# Fitting a minibinder to a MarR-type protein

The target is an HTH marR-type domain-containing protein, shown here perhaps only in part: MADTAPDVTEPTLEEQIAAYQREFQDLDPQVEKIVSALSRLNRRMNVAYGRQTSGLGISNAEWEVLKALVLSGAPYRMGPSDLAKRLGLTPAAMTHRIDRMVAEGLVTRERDESNRVRVIVELTPEGREKWLEAMRLATVFEEDLLQDLTPTERAVLGEVLTRLLRRVEHAQPDAGGRLSDLD

The starting binder has 65 residues: MIEEYAKMLERYLKRRYGGDKELLEKFLKKIKELAEKYGKEDDEKSAYSFAISVLKYAEKEVAKR

Structure prediction before any mutation:
């Protein structure tokens, strides 16, 4: 008899396109394939990163703070409001995250000597080493992901994705930080 | 999981260091050694510890060159 339990496996892109075309005849199947493949790939990569960081004892959210501090350059210091804006978080969410990371020894939180009303978040040596461990695992994963692409395919893919990114950034320059918290 | 990471690390190190056969042989031997050390528990945490140990070993060996 008919399957009474829903199939938890994602439909193939072909199945999805066919289903959507039945409901929306103006659908461009090539556009749908590109956009859906990008969305699925990004989601699966984020799952992989989350499993890697979880295995290292940090959340993906904490990884984003570590990354922001490393990118700020030595001495790896940022204010909580700057971090919140960078990561697209509310002040309350950022404070909660910083509290956890202080408890874990990944960052410190102190008042700025030059401006005592400002609070400064600074990466610890332990936080920096954790960032390096995560970076090493991510690099291995990413190179393995791309292993079946020829050098030409990698170059074209990088160019095309960058071109699409520039178009979106030009249209909505403020959206990048807010999108970093996509579930 | 350990075996999957071992294969991934082998491909990674071959891609980066395949031109130095002595160095690559050291890496491959170390991967087998560490896979046995970490493989008794076969969970994600053990697999990531294994991978980090391999990569740190590789960094140290490269620095000696």

The site lies on target helices. Its hydrophobic patch includes L56, L137, V140 and F141, bordered by R51, Q52, G55, E133, R136, E143 and D144. Binder helices 1 and 3 lie across it.

Every structure and binding outcome here is a computational prediction, not an assay result. Each step mutates the template, meaning the best binder so far, and is compared with it.

## The hydrophobic patch and its rim

### Step 1

Problem. Binder E44 forms a salt bridge with target R51, and binder L55 rests against target R136 and V140. Classify predicted binding after E44M/L55G as increased, decreased or unchanged.

Solution. Decreased, so the template stays. No reliable pose emerges. Glycine removes a packing side chain and tends to loosen helices, a plausible cause, though the mutations are not separated.

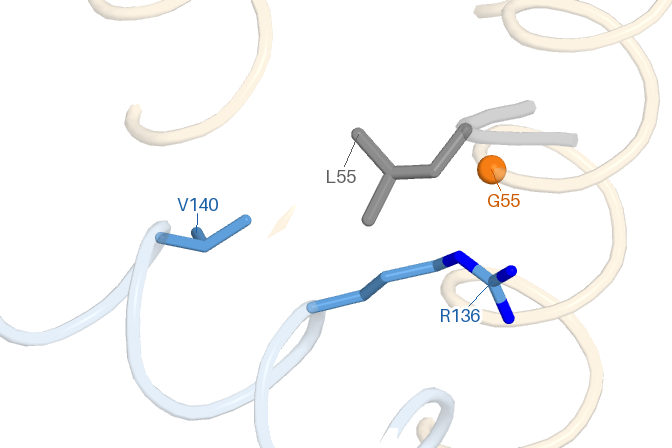
L55G near target R136 and V140, with old side chains gray, new ones orange and target residues blue. Here and below, any dashes link polar atoms that lie close in one sampled model; the text counts only contacts that most of the models share.

### Step 2

Problem. Binder Y12 lies against target T139, V140 and E143, while binder E44 pairs with target R51. Would Y12F/E44L hurt the predicted grip?

Solution. No, it improves it, and both mutations enter the template. F12 keeps the same neighbors, and L44 leans on target R51 and G55. Shedding a hydroxyl and a charge may make these surfaces cheaper to bury, but either mutation could be responsible.

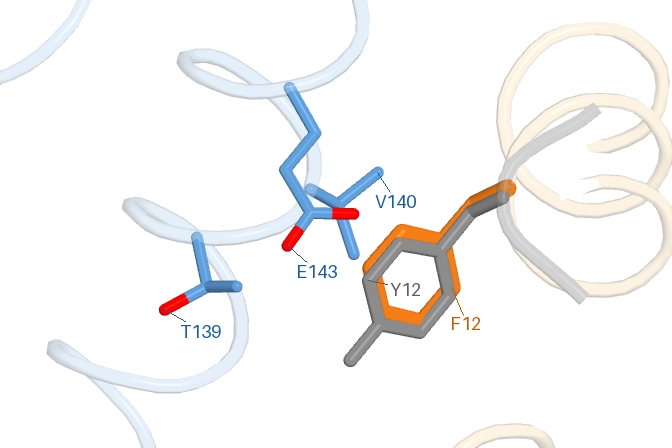
Y12F beside target T139, V140 and E143.

### Step 3

Problem. Binder Y48 touches target R51, Q52, G55 and L137, and binder I52 touches target E133 and L137. Does Y48M/I52L sacrifice predicted binding strength?

Solution. No, strength improves greatly, and both are carried forward. M48 keeps those contacts except target R51, while L52 keeps its predecessor's. Binder K56 loses its salt bridge to target E129, but binder Y5, M8 and R15 gain contacts with target Q52, F141 and Q147, respectively. Flexible methionine and helix-friendly leucine may together let helix 1 settle closer.

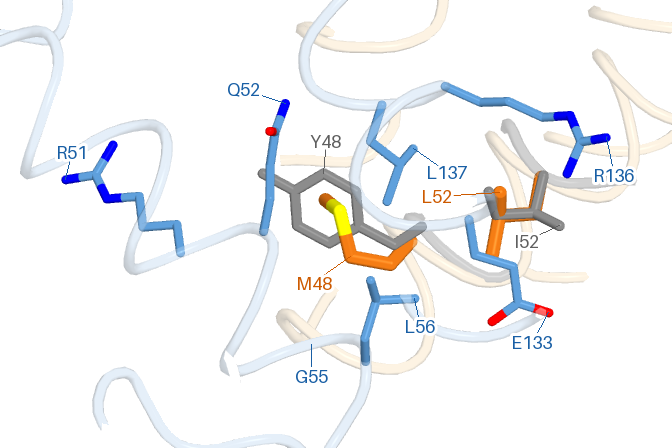
Y48M/I52L among target R51, Q52, G55, E133 and L137.

### Step 4

Problem. Binder F12 covers target T139, V140 and E143, and binder M48 meets target Q52, G55 and L137. Claim: F12D/M48L and the template are predicted to bind about equally. True or false?

Solution. False; the variant fares far worse and is dropped. Its placement is uncertain. Aspartate would put negative charge beside target V140 and E143, and branched leucine may fit less well than methionine.

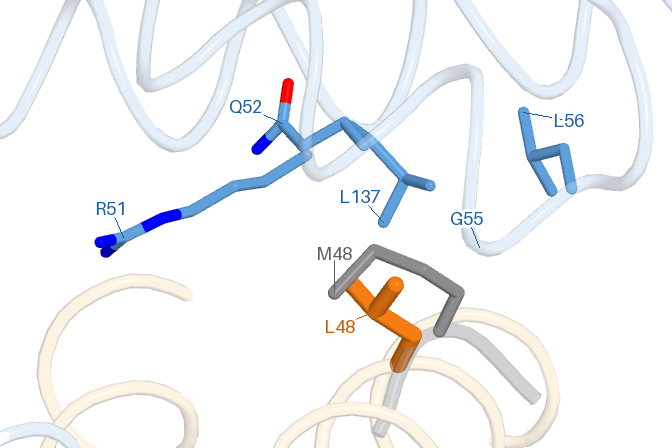
M48L near target Q52, G55 and L137.

### Step 5

Problem. Binder L44 touches target R51, while binder M48, L52 and L55 line the target surface from Q52 and G55 across L137 to V140. Determine whether predicted binding rises after L44D/M48F/L52F/L55A.

Solution. No, it falls sharply, and the template stands. No dependable pose is found. The rings may crowd target L137 while alanine leaves target V140 less covered, but blame cannot be assigned.

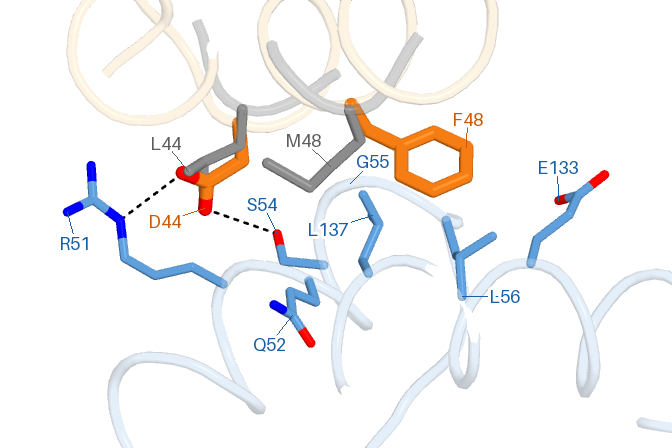
M48F and L44D near target R51, Q52, G55 and L137.

### Step 6

Problem. Binder Y5 hydrogen-bonds to target Q52, and binder R16 pairs with target E143. Binder K45 grazes target G55, and binder L52 contacts target E133 and L137. Classify the predicted effect of Y5H/R16A/K45R/L52Y on binding.

Solution. Greatly decreased, so none is kept. The complex cannot be modelled with confidence. Alanine cannot bond with target E143 as arginine does, and tyrosine may be too large for position 52.

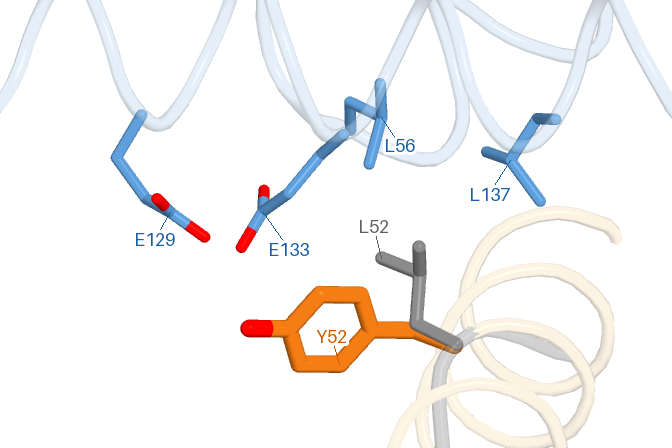
L52Y laid onto the template's pose, near target L56, E133 and L137.

## Helix 1 and the acidic edge

### Step 7

Problem. Binder I2 has no lasting contact with the target. Would I2V hurt the predicted grip?

Solution. No, binding holds about steady, and the template is retained. Valine makes no lasting contact either, so the lost carbon probably matters little.

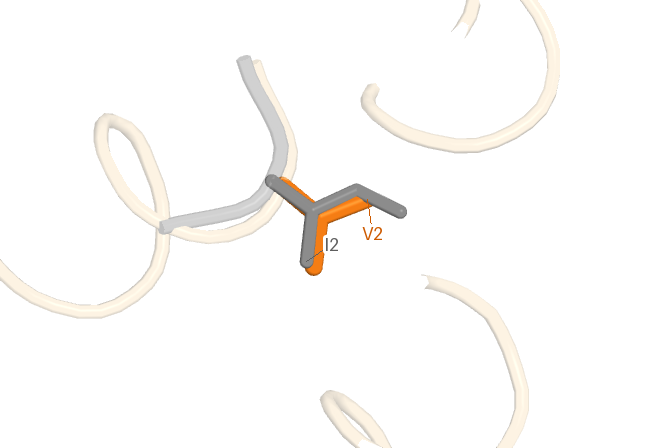
I2V, with no target residue close enough to draw.

### Step 8

Problem. Binder F12 sits on target T139, V140 and E143, and binder K45 brushes target G55. Does F12V/K45L sacrifice predicted strength?

Solution. Yes, and the pair is discarded. L45 remains marginal, while V12 trades target T139 for D144. Binder R15 loses its packing against target E143 and its salt bridge to D144, and approaches the like-charged target R154. The smaller valine may let helix 1 shift unfavorably.

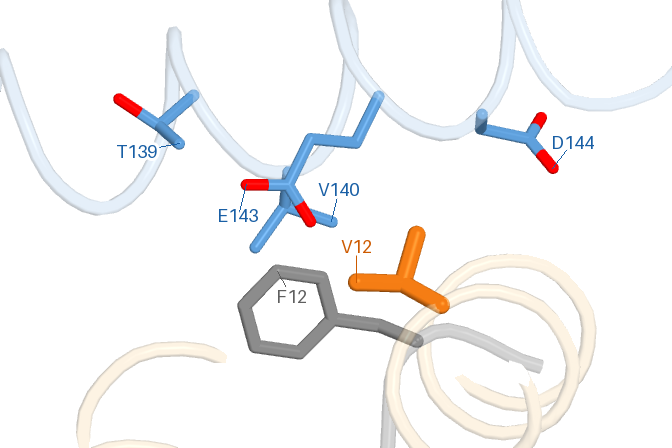
F12V among target T139, V140, E143 and D144.

### Step 9

Problem. Binder R16 forms a salt bridge with target E143. Claim: R16H and the template are predicted to bind about equally. True or false?

Solution. False; the variant does better and becomes the template. H16 hydrogen-bonds to target E143, while binder F12 and R15 stop packing against target T139 and Q147, respectively. The gain belongs to this mutation, though the contacts do not clearly explain it. A shorter side chain may lose less freedom on binding.

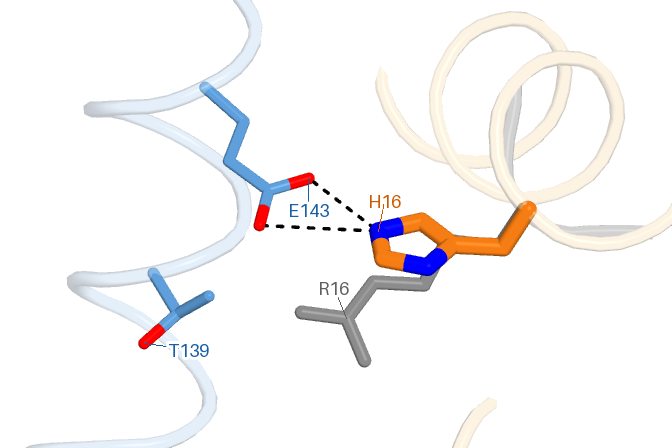
R16H beside target T139 and E143.

## The loop and helix 3

### Step 10

Problem. Binder E41 sits in a loop, without steady target contact. Determine whether predicted binding rises after E41K.

Solution. No, it stays about flat, and the template is unchanged. Lysine also finds no partner, which probably explains why reversing the charge is tolerated.

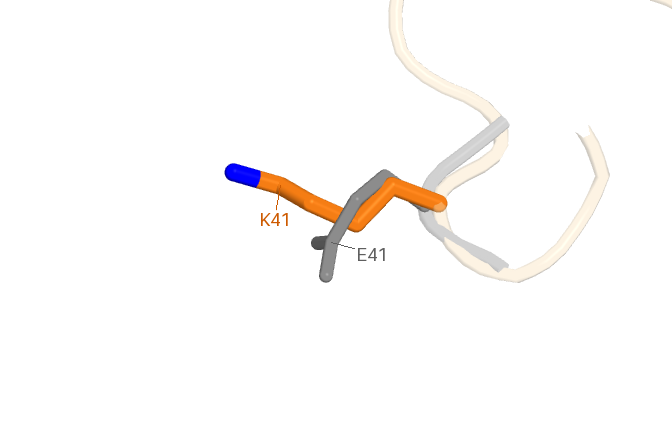
E41K, with no target residue within drawing range.

### Step 11

Problem. Binder S49 and F50 belong to helix 3, and neither steadily touches the target. Classify the predicted effect of S49T/F50M on binding.

Solution. Essentially unchanged, so the template stays. Both new residues remain off the interface. Binder M8 gains contact with target V140, without evident benefit.

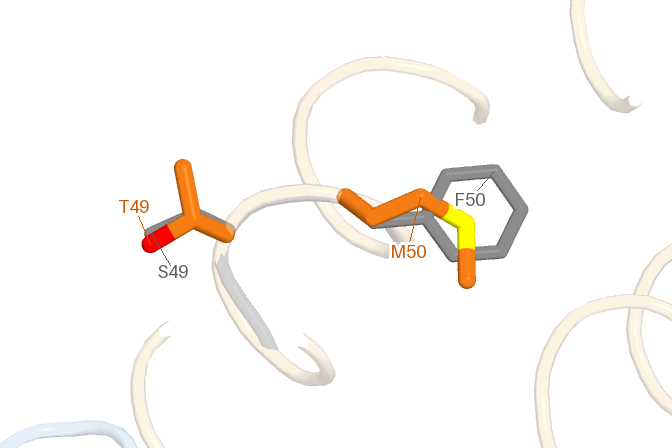
S49T/F50M, with no target residue near enough to show.

### Step 12

Problem. Binder F12 contacts target V140 and E143, and binder M48 contacts target Q52, G55 and L137. Binder K45 skims target G55, and binder E59 pairs with target R136. Would F12H/K45N/M48T/E59Q hurt the predicted grip?

Solution. Yes, severely, and all are dropped. H12 hydrogen-bonds to target E143, T48 to the backbone of target G55, and binder R15 gains a salt bridge with target E143. However, N45 stays peripheral, Q59 only grazes target R136, and binder M1 and Y5 release target R51 and Q52. The new polar bonds probably cannot repay the lost hydrophobic bulk and the broken R136 pairing.

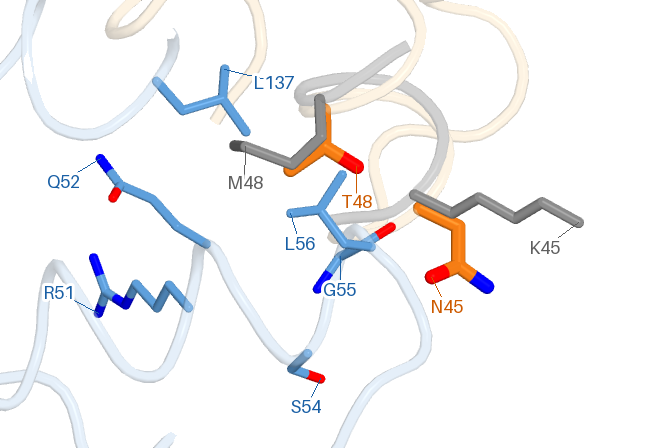
M48T and K45N near target Q52, G55 and L137.

### Step 13

Problem. Binder L44 leans on target R51, while binder I2, E41 and S49 lack steady target contacts. Does I2V/E41K/L44P/S49T sacrifice predicted strength?

Solution. No, strength improves, and all four join the template. P44 rests on target S54, and the others stay clear. Proline may steady the beginning of helix 3. It is the likeliest contributor, since the others appear in earlier neutral steps, but it is never tested alone.

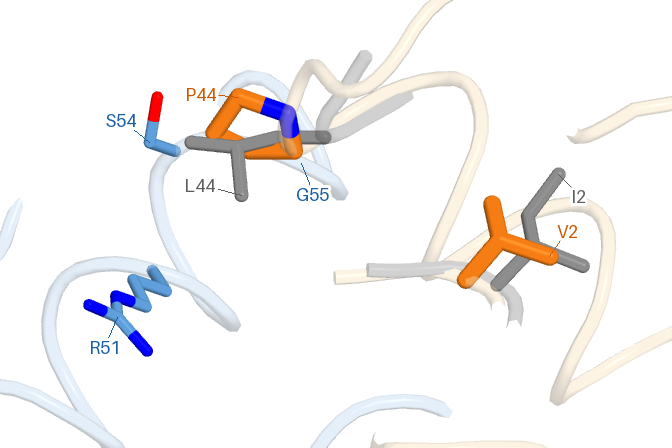
L44P and I2V, with target R51, S54 and G55.

## Both helices across the site

### Step 14

Problem. Binder M1 touches target R51, binder M8 touches target F141 and D144, and binder R11 pairs with that aspartate. Binder L52 meets target E133 and L137. Claim: M1W/M8G/R11S/L52Y and the template are predicted to bind about equally. True or false?

Solution. False; the variant is far weaker and is set aside. It has no trustworthy pose. Glycine and serine likely strip helix 1 of packing and charge pairing, and tyrosine may again crowd position 52.

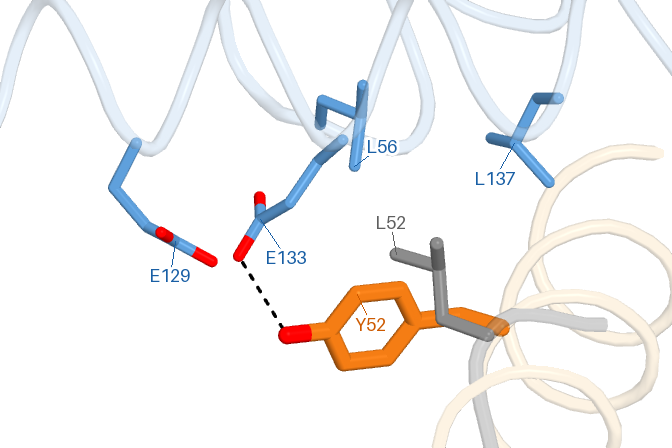
L52Y near target L56, E133 and L137.

### Step 15

Problem. Binder P44 rests on target S54, and binder M48 on target Q52, G55 and L137. Determine whether predicted binding rises after P44D/M48Y.

Solution. No, it drops steeply, and the template remains. D44 only brushes target R51, S54 and G55. Y48 keeps methionine's neighbors, and binder H16 gains packing against target E143. Contacts alone hardly explain so large a loss, though a poorly fitting ring at 48 would agree with step 3.

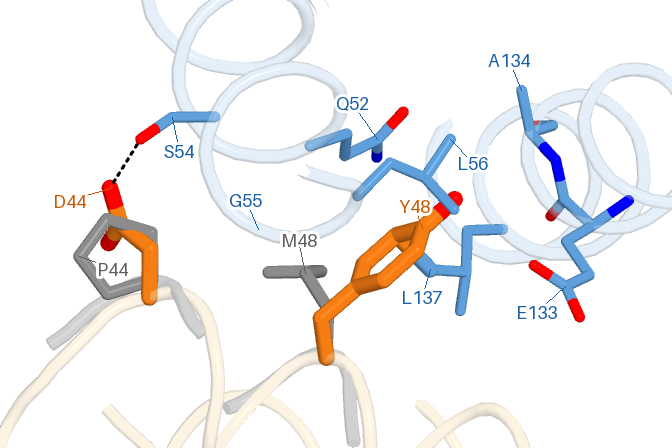
M48Y/P44D near target Q52, S54, G55 and L137.

### Step 16

Problem. Binder E4 pairs with target R51. Binder L9, F12 and L55 surround target V140, with F12 also touching target E143 and L55 touching target R136. Classify the predicted effect of E4V/L9M/F12L/L55K on binding.

Solution. Strongly decreased, and nothing is adopted. No pose is well supported. Valine cannot form the salt bridge, and lysine would bring positive charge near target R136 and hydrophobic V140; either could contribute.

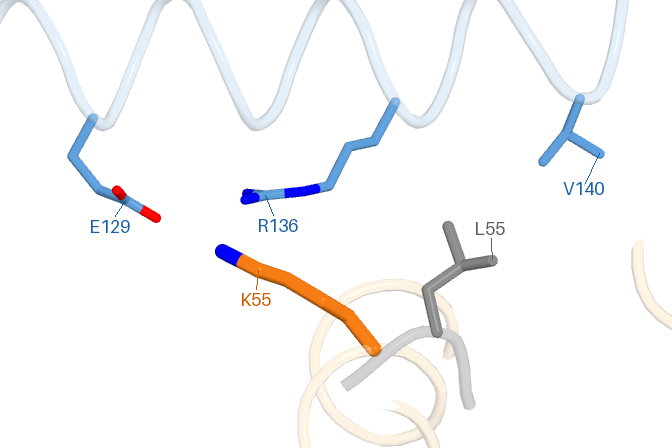
L55K laid onto the template's pose, near target R136 and V140.

### Step 17

Problem. Binder L9 touches target V140, and binder P44 touches target S54. Binder A51 grazes target L137, while binder L52 lies on target E133 and L137. Would L9I/P44L/A51Q/L52W hurt the predicted grip?

Solution. Yes, badly, so the template stays. I9 keeps target V140, which binder M8 now also reaches. L44 returns to target R51, and Q51 skims target L137 and V140. W52 trades target L137 for R136, while binder M1 and Y5 lose target R51 and Q52. Tryptophan may be too bulky, displacing the binder.

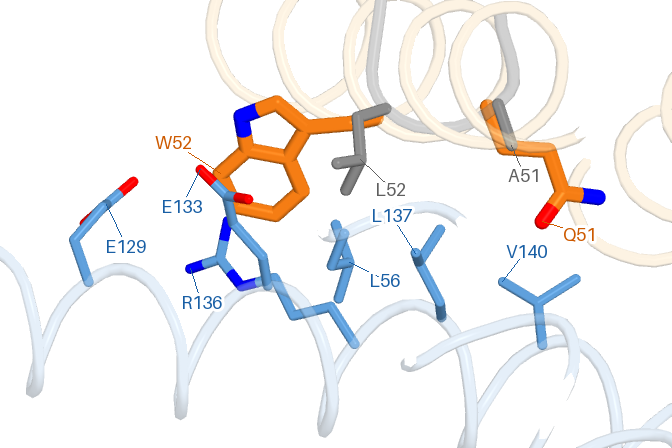
L52W/A51Q among target E133, R136, L137 and V140.

## The resulting interface

The best design comes from step 13 and carries I2V/Y12F/R16H/E41K/L44P/Y48M/S49T/I52L in terms of the successive mutations kept, with position 44 passing from glutamate through leucine to proline. It has a confidently modelled interface and is predicted to bind far better than the start.

Its sequence is: MVEEYAKMLERFLKRHYGGDKELLEKFLKKIKELAEKYGKKDDPKSAMTFALSVLKYAEKEVAKR

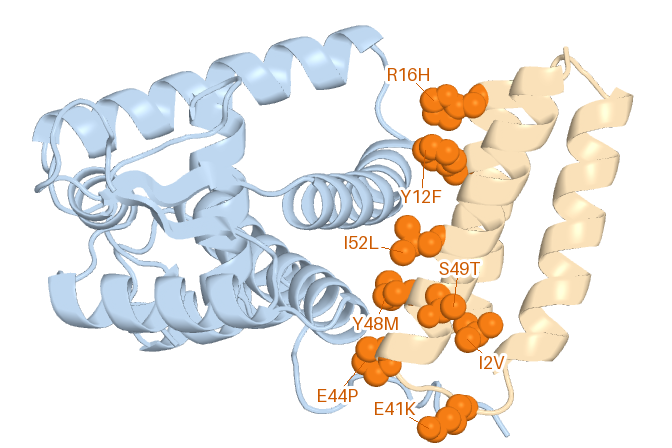
The final complex, with the target pale blue, the binder pale orange and side chains that differ from the start as orange spheres.

The predictions favor a hydrophobic center. Binder M48 and L52 cover target L137, binder L9, F12 and L55 surround target V140, and binder M8 reaches target F141. The preferred side chains are flexible methionine at 48, leucine at 52 and 55, and phenylalanine at 12.

At the rim, the favored design has complementary polar partners. Binder R11, R15 and H16 face target E143 and D144, binder E4 and E59 pair with target R51 and R136, and binder Y5 bonds to target Q52. Histidine is preferred to arginine at 16, and proline appears to suit 44. Binder positions 2, 41, 49 and 50 tolerate the replacements tried.

The predictions argue against aromatic rings at binder positions 48 and 52, smaller or charged replacements at 12 and 55, and aspartate at 44. These warnings all come from combined mutations, so they are less certain for any single position.